# Nanobody mutants against a Bacillota right-handed beta helix domain-containing protein

Target, a right-handed beta helix domain-containing protein from Bacillota: MAVINVTPQMDITALIASNNVNEGDILLLEEGIYFQAVNVSKNYIRIIAKGPGVILYGKGTLSAAFTLSDVTGVAIEGIKIRHYSNNGILIESGSGNRIIDNKINNMISDGIAVVSSSGNLVWKK

Starting nanobody, numbered sequentially along the chain: QVQLQESGGGLVQAGGSLRLSCKASGISSIINLWTWYRQAPGKERELVALIDDEGDITTVDSVKGRFTISRDNVQNTVYLEMNNLKPEDTAVYYCNAFVIRTQGEYWGQGTQVTVSS

Co-folded model of the target and the binder:
Amino acid sequence: MAVINVTPQMDITALIASNNVNEGDILLLEEGIYFQAVNVSKNYIRIIAKGPGVILYGKGTLSAAFTLSDVTGVAIEGIKIRHYSNNGILIESGSGNRIIDNKINNMISDGIAVVSSSGNLVWKK
Amino acid sequence: QVQLQESGGGLVQAGGSLRLSCKASGISSIINLWTWYRQAPGKERELVALIDDEGDITTVDSVKGRFTISRDNVQNTVYLEMNNLKPEDTAVYYCNAFVIRTQGEYWGQGTQVTVSS
């Protein structure tokens, strides 16, 4: 398990897919504003806000802040998510993911959408 | 025509305080994101603080606890209260406004802040 510090300038989707991130690793997001749509492509990745000033911001054009497609054991914690055009967090297939202490507002569709998936925990969003 | 006008800059001694304002005119939509940037001579422009339309704030570590951002939606104005100023805070300060409805991004012309030791 490694803790990887993430800044707004880093491409989180690419980082997760890279050989520098392994299952069980923690991505610790430094405070800042992230204009990204993050696709989580590995199991057991924990994405955690370092503090209250971590904001993912879709600008009304990005589709979802986090898309969890066919992954298990992913955690999304403590993040503010604003102005995505569809969802804040989309879980498609997979299982056992945890969505904890997020603040998700100003989505066109659901803040959290779960499709063909079960065994997920949503706590304080 | 859309205009952003910064004011409140100037010369101040270290330990002093300034309050910057930035007023938007010509914008009829809500401003979803206000951001203050600064640029010191010979350096890249850097984020200082931001406030969104939910009132959520991000402030960079170098000024956290000393600078406070706020907004007045009636006046279409963003503020930056700068306390305990240090010489390294010397820069031209710029406001930026982003409007989701139009996808418009607007910049002010900048206001100089000079902190003497």

All structures and binding effects here are computed estimates that await experimental confirmation.

## Tyrosine in place of Ile100

In the starting baseline, CDR3 residue Ile100 rests against target Tyr57, Lys59 and His83. Bearing tyrosine here, the binder is predicted to bind much less strongly. The ring reaches only target Lys59 and Gly60, the binder shifts, and several CDR1 contacts disappear. Tyrosine is probably too bulky for this site.

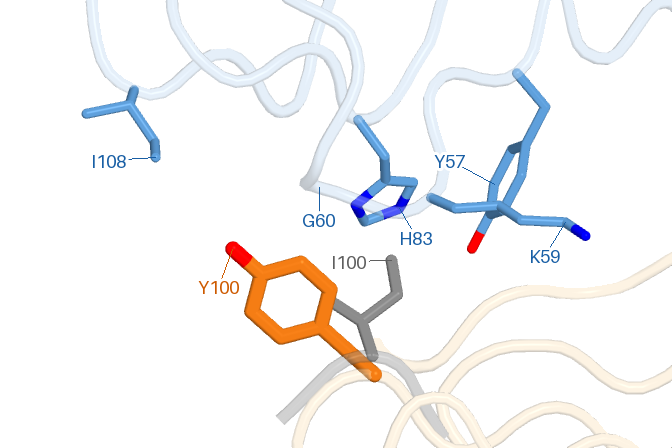
Tyrosine (orange) in place of Ile100 (gray), with target Tyr57, Lys59, Gly60 and His83 (blue). The close-ups each come from a single predicted structure, whose polar contacts are dashed; the text counts only contacts that most of the models share.

## Threonine in place of Ile57

The binder's Ile57, in CDR2, only grazes target Gly53. With threonine, predicted binding is about as strong as the baseline's. The new side chain is just as peripheral, which may explain why its polarity matters little. The baseline stands.

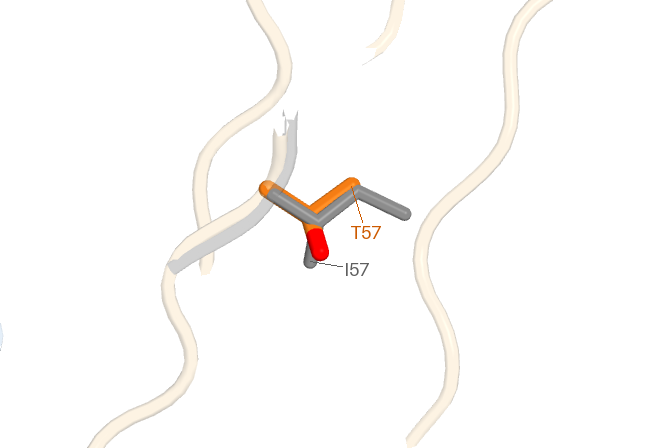
Threonine in place of binder Ile57, with no target residue close enough to show.

## Alanine in place of Gly104

Gly104, in CDR3, has no lasting contact with the target. Taken on its own, alanine appears to favor binding in the prediction, and this mutant becomes the baseline. Ala104 makes no steady contact either, though binder Glu54 now packs against target Asn106, and binder Asp56 against target Ile55. Alanine may stiffen the loop, but no direct contact explains the gain.

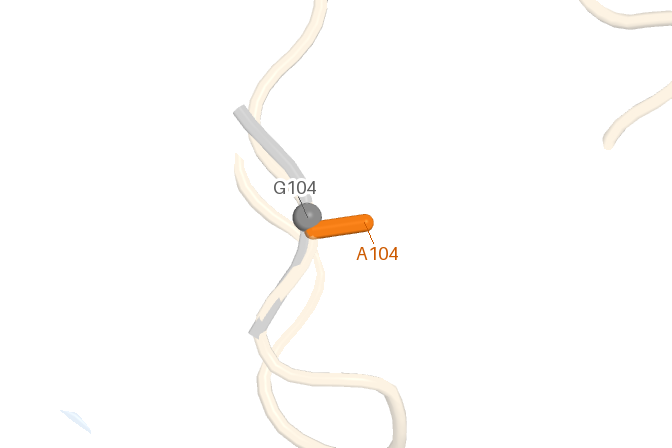
Alanine in place of Gly104, with no target residue close enough to show.

## Isoleucine in place of Thr58

CDR2 residue Thr58 touches target Gly32 and hydrogen-bonds to the backbone of target Gly53. Isoleucine leaves computed binding roughly as it was and is not retained. It gives up the hydrogen bond but covers target Gly32, Ile33 and Ile55, so added hydrophobic contact plausibly offsets the loss.

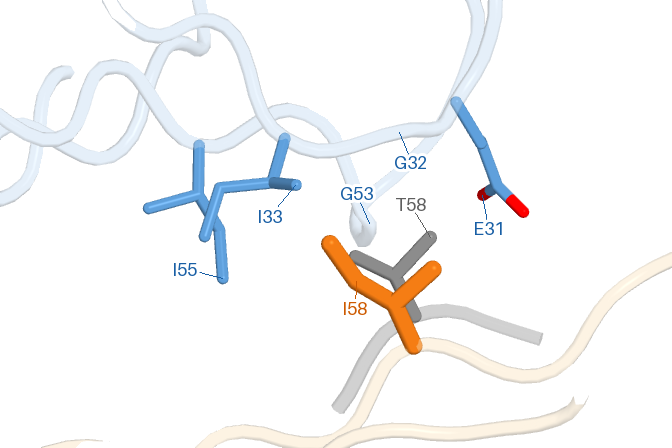
Isoleucine in place of Thr58, with target Gly32, Ile33, Gly53 and Ile55.

## Isoleucine in place of Asn32, tyrosine in place of Glu54

Asn32, in CDR1, forms a backbone hydrogen bond with target Tyr57, while Glu54, in CDR2, contacts target Arg82 and hydrogen-bonds to Asn106. Once both swaps are made, the predicted interaction is severely undermined. No reliable binding mode emerges. Both swaps put greasier side chains at polar contacts, but their effects cannot be separated.

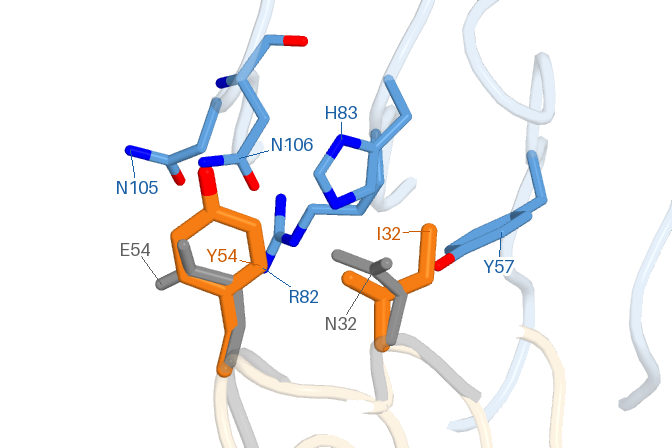
Isoleucine and tyrosine in place of Asn32 and Glu54, overlaid on the baseline pose beside target Tyr57, Arg82, His83 and Asn106.

## Glutamine in place of Asn32, alanine in place of Asp56

Binder Asn32 bonds to target Tyr57, and CDR2 residue Asp56 forms salt bridges with target Lys80 and Arg82. Bearing both swaps, the binder is expected to bind far less strongly. Gln32 merely brushes target Tyr57, and Ala56 hardly reaches target Arg82. Binder Asp52 pairs with that arginine, but this apparently cannot offset the combined losses.

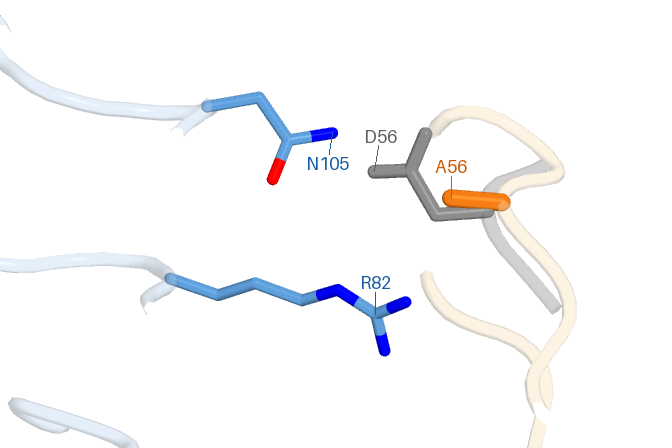
Alanine in place of Asp56, with target Arg82 and Asn105.

## Arginine in place of Leu50

Leu50, in CDR2, lies against target Ile33. The arginine mutant is predicted to bind about as strongly as the baseline, which is kept. Arg50 contacts target Ile33 and Phe35, its long aliphatic stem perhaps standing in for leucine. Elsewhere, polar gains and losses seem to cancel.

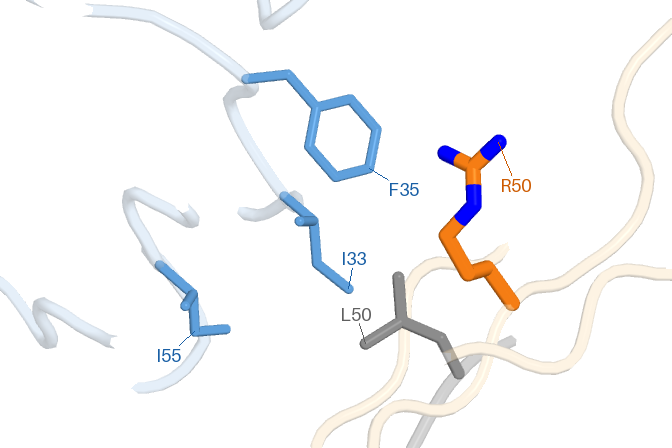
Arginine in place of Leu50, with target Ile33, Phe35 and Ile55.

## Tryptophan in place of Phe98, glutamate in place of Ile100

Both CDR3 residues touch target Lys59, and Ile100 also meets target Tyr57 and His83. Taken together, the swaps strongly disfavor modelled binding. Trp98 spreads across all three target residues and hydrogen-bonds to the Lys59 backbone, whereas Glu100 scarcely contacts His83. The larger ring may crowd its neighbor, or a charge may suit this packing site poorly.

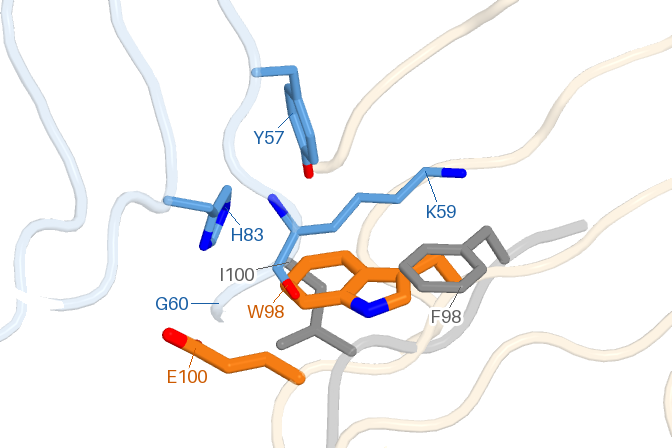
Tryptophan and glutamate in place of Phe98 and Ile100, with target Tyr57, Lys59, Gly60 and His83.

## Tryptophan in place of Asn32, serine in place of Gln103

Binder Asn32 bonds to target Tyr57, and CDR3 residue Gln103 hydrogen-bonds to the backbone of target Lys59. This pair of swaps sharply reduces predicted binding. The mutant has no well-defined placement on the target. Tryptophan may be too large or serine too short, and either could be responsible.

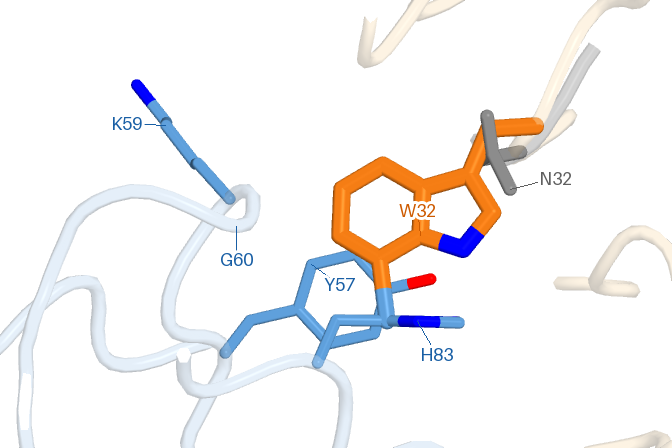
Tryptophan in place of Asn32, with target Tyr57, Lys59, Gly60 and His83.

## Isoleucine in place of Asp56, tyrosine in place of Phe98

Binder Asp56 pairs with target Lys80 and Arg82, and binder Phe98 leans on target Lys59. Once both are swapped, the computed interaction is greatly weakened. The binder shifts, with Ile56 against target Gly32, Ile33, Gly53 and Ile55, and Tyr98 hydrogen-bonded to the target's Lys59 backbone. Both mutants that remove Asp56 fare badly, suggesting that its charge matters, though neither isolates it.

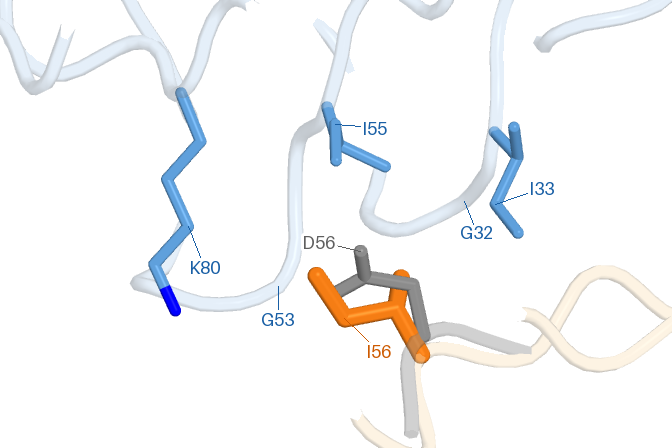
Isoleucine in place of Asp56, with target Gly32, Ile33, Gly53, Ile55 and Lys80.

## Phenylalanine in place of Asn32

Asn32 supplies the binder's backbone hydrogen bond to target Tyr57. Bearing phenylalanine here, the binder is predicted to bind much less strongly. No dependable pose is found, and this time one swap suffices. Every replacement tried here is larger than asparagine, so limited room or a disturbed CDR1 shape is a plausible cause.

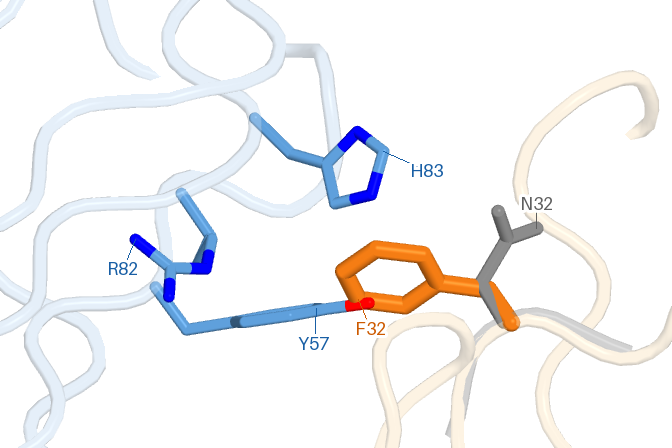
Phenylalanine in place of Asn32, overlaid on the baseline pose beside target Tyr57, Arg82 and His83.

## Threonine in place of Ile57, leucine in place of Phe98

Binder Ile57 skims target Gly53 and Ile55, and binder Phe98 contacts target Lys59. This mutant is predicted to bind more strongly than the baseline and replaces it. Leu98 nestles against target Phe35, Tyr57 and Lys59, and Thr57 forms a backbone hydrogen bond with target Lys80. The binder shifts, bringing its Leu47 onto target Gly32 and its Leu50 onto target Ile55. This seating apparently outweighs lost CDR1 contacts, including the Asn32 hydrogen bond.

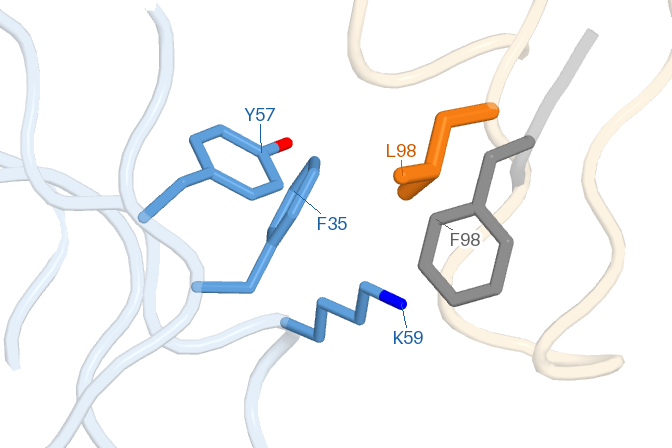
Leucine in place of Phe98, with target Phe35, Tyr57 and Lys59.

## Tyrosine in place of Glu54

Binder Glu54 hydrogen-bonds to target Asn106. Taken on its own, tyrosine strongly disfavors predicted binding. It keeps that bond and packs against target Arg82, Asn105 and Asn106, but the recently gained contacts of binder Leu47, Leu50 and Thr57 are lost. A bulky, neutral ring beside the arginine probably unsettles CDR2.

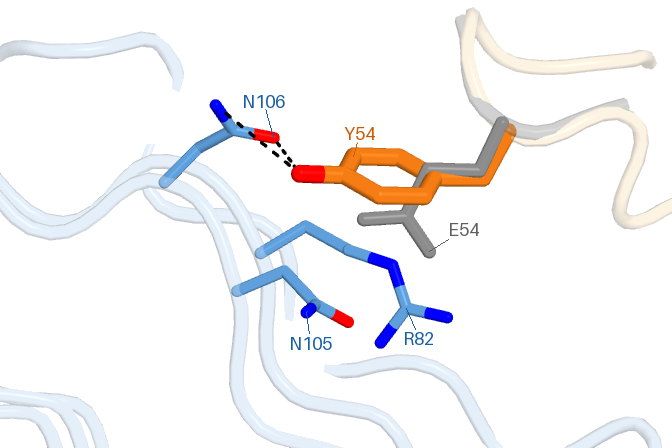
Tyrosine in place of Glu54, with target Arg82, Asn105 and Asn106.

## Phenylalanine in place of Leu98

Binder Leu98 touches target Phe35, Tyr57 and Lys59. Restoring phenylalanine reduces computed binding, so leucine stays. The ring reaches only target Lys59, and the binder shifts, regaining CDR1 contacts but losing those that Leu47, Leu50 and Thr57 had acquired. Because Thr57 is still present, this mutant ties the earlier gain to leucine, whose smaller, branched shape likely permits better seating.

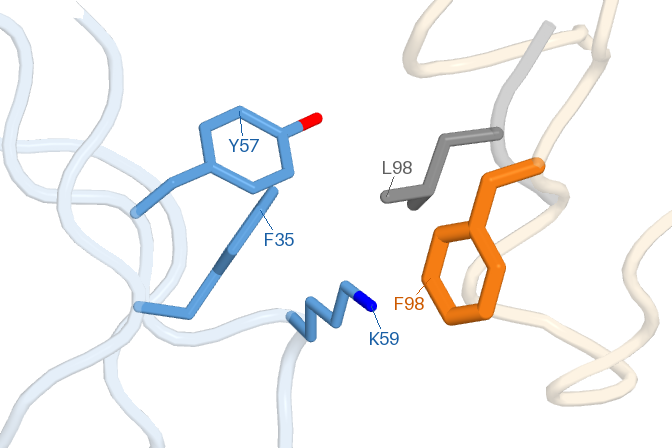
Phenylalanine in place of Leu98, with target Phe35, Tyr57 and Lys59.

## Glutamate in place of Asp53, lysine in place of Gln103

CDR2 residue Asp53 hydrogen-bonds to target His83, and binder Gln103 to the backbone of target Lys59. Once both swaps are made, the modelled interaction is badly undermined. Glu53 bonds to target Tyr57 and His83, but Lys103 finds no stable partner and the binder moves. The longer acid may displace CDR2, or the new lysine may be repelled by target Lys59.

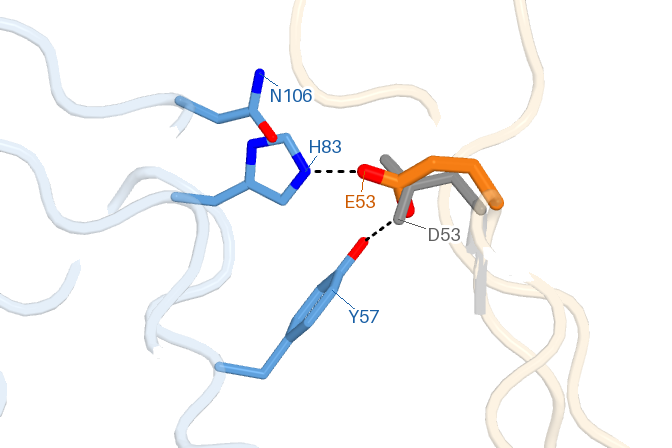
Glutamate in place of Asp53, with target Tyr57, His83 and Asn106.

## Aspartate in place of Glu54

The baseline's Glu54 hydrogen-bonds to target Asn106. Bearing aspartate, the binder is predicted to bind more strongly, and this mutant becomes the baseline. Asp54 forms a salt bridge with target Arg82, while binder Asp52 gains packing against that arginine and a hydrogen bond to target Tyr57. The shorter side chain seems to position its charge better and let CDR2 settle closer.

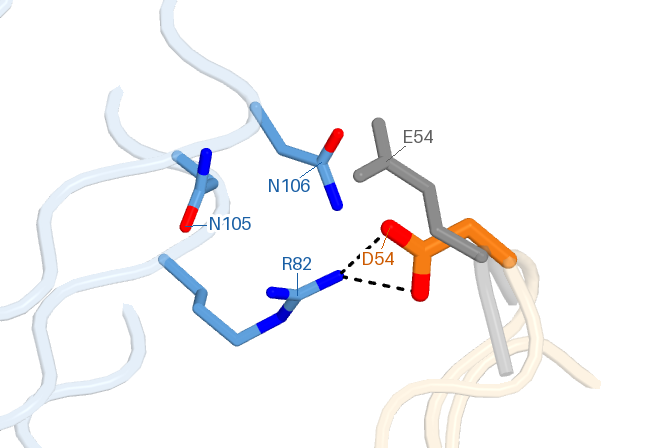
Aspartate in place of Glu54, with target Arg82, Asn105 and Asn106.

## Valine in place of Leu33, valine in place of Ile100

CDR1 residue Leu33 rests on target Tyr57, and binder Ile100 on target Lys59 and His83. The double mutant is expected to bind far more weakly than the baseline. It adopts no convincing pose. Trimming both side chains may leave the interface underpacked, though their separate roles are unresolved.

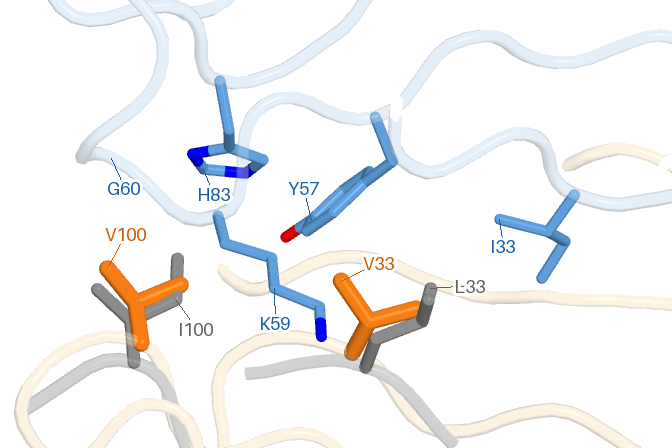
Valines in place of Leu33 and Ile100, with target Ile33, Tyr57, Lys59, Gly60 and His83.

## Lysine in place of Leu50, glutamate in place of Ile100

Binder Leu50 covers target Ile33 and Ile55, while binder Ile100 meets target Lys59 and His83. Taken together, these swaps heavily disfavor predicted binding. The binder's position cannot be established. Placing charges at two packing sites is probably costly. Glu100 is the stronger suspect, since arginine was tolerated at position 50, albeit in an earlier pose.

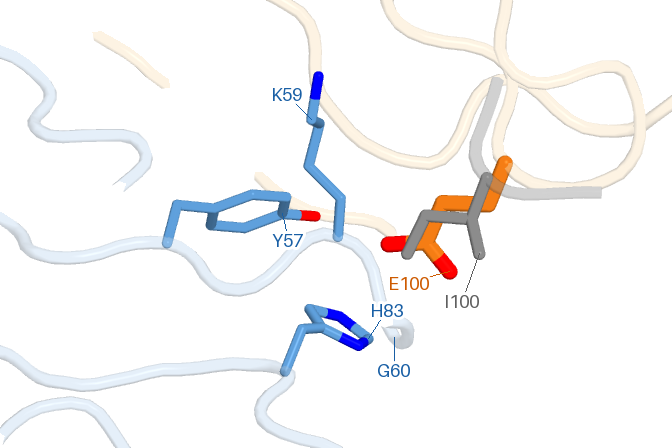
Glutamate in place of Ile100, overlaid on the baseline pose beside target Tyr57, Lys59, Gly60 and His83.

## The resulting design

The best design carries aspartate in place of Glu54, threonine in place of Ile57, leucine in place of Phe98 and alanine in place of Gly104. It is predicted to bind far more strongly than the starting nanobody, with a confidently modelled interface.

Final sequence: QVQLQESGGGLVQAGGSLRLSCKASGISSIINLWTWYRQAPGKERELVALIDDDGDTTTVDSVKGRFTISRDNVQNTVYLEMNNLKPEDTAVYYCNALVIRTQAEYWGQGTQVTVSS

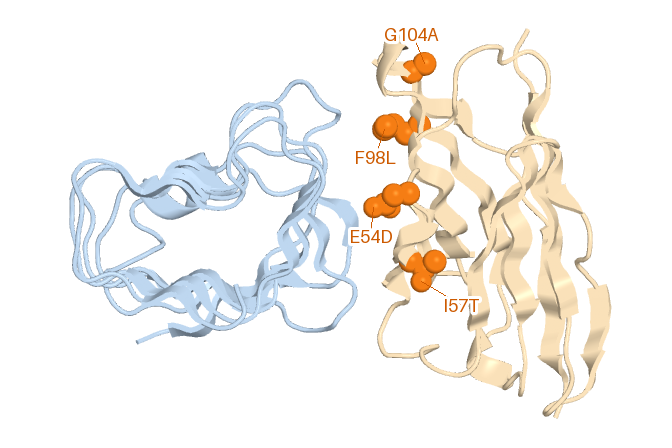
The final complex, with the target pale blue, the binder pale orange and the changed side chains as orange spheres.

## What the target favors

The predictions favor short acidic side chains in CDR2. Binder Asp52, Asp54 and Asp56 surround target Arg82, Asp56 also pairs with target Lys80, and Asp52 and Asp53 hydrogen-bond to target His83.

Elsewhere they favor medium-sized aliphatic residues. Binder Leu33, Leu98 and Ile100 cover the surface formed by target Phe35, Tyr57, Lys59 and His83, while binder Leu47 and Leu50 cover target Gly32, Ile33 and Ile55. Binder Gln103 adds a hydrogen bond to the target's Lys59 backbone, and Ala104 helps without steady contact. Binder positions 50, 57 and 58 each tolerated a swap in the earlier pose.

The predictions disfavor aromatic rings at binder positions 32, 54, 98 and 100. On the less direct evidence of paired swaps, they also discourage removing Asp56, replacing Gln103, charging position 100, or shortening Leu33 and Ile100 together.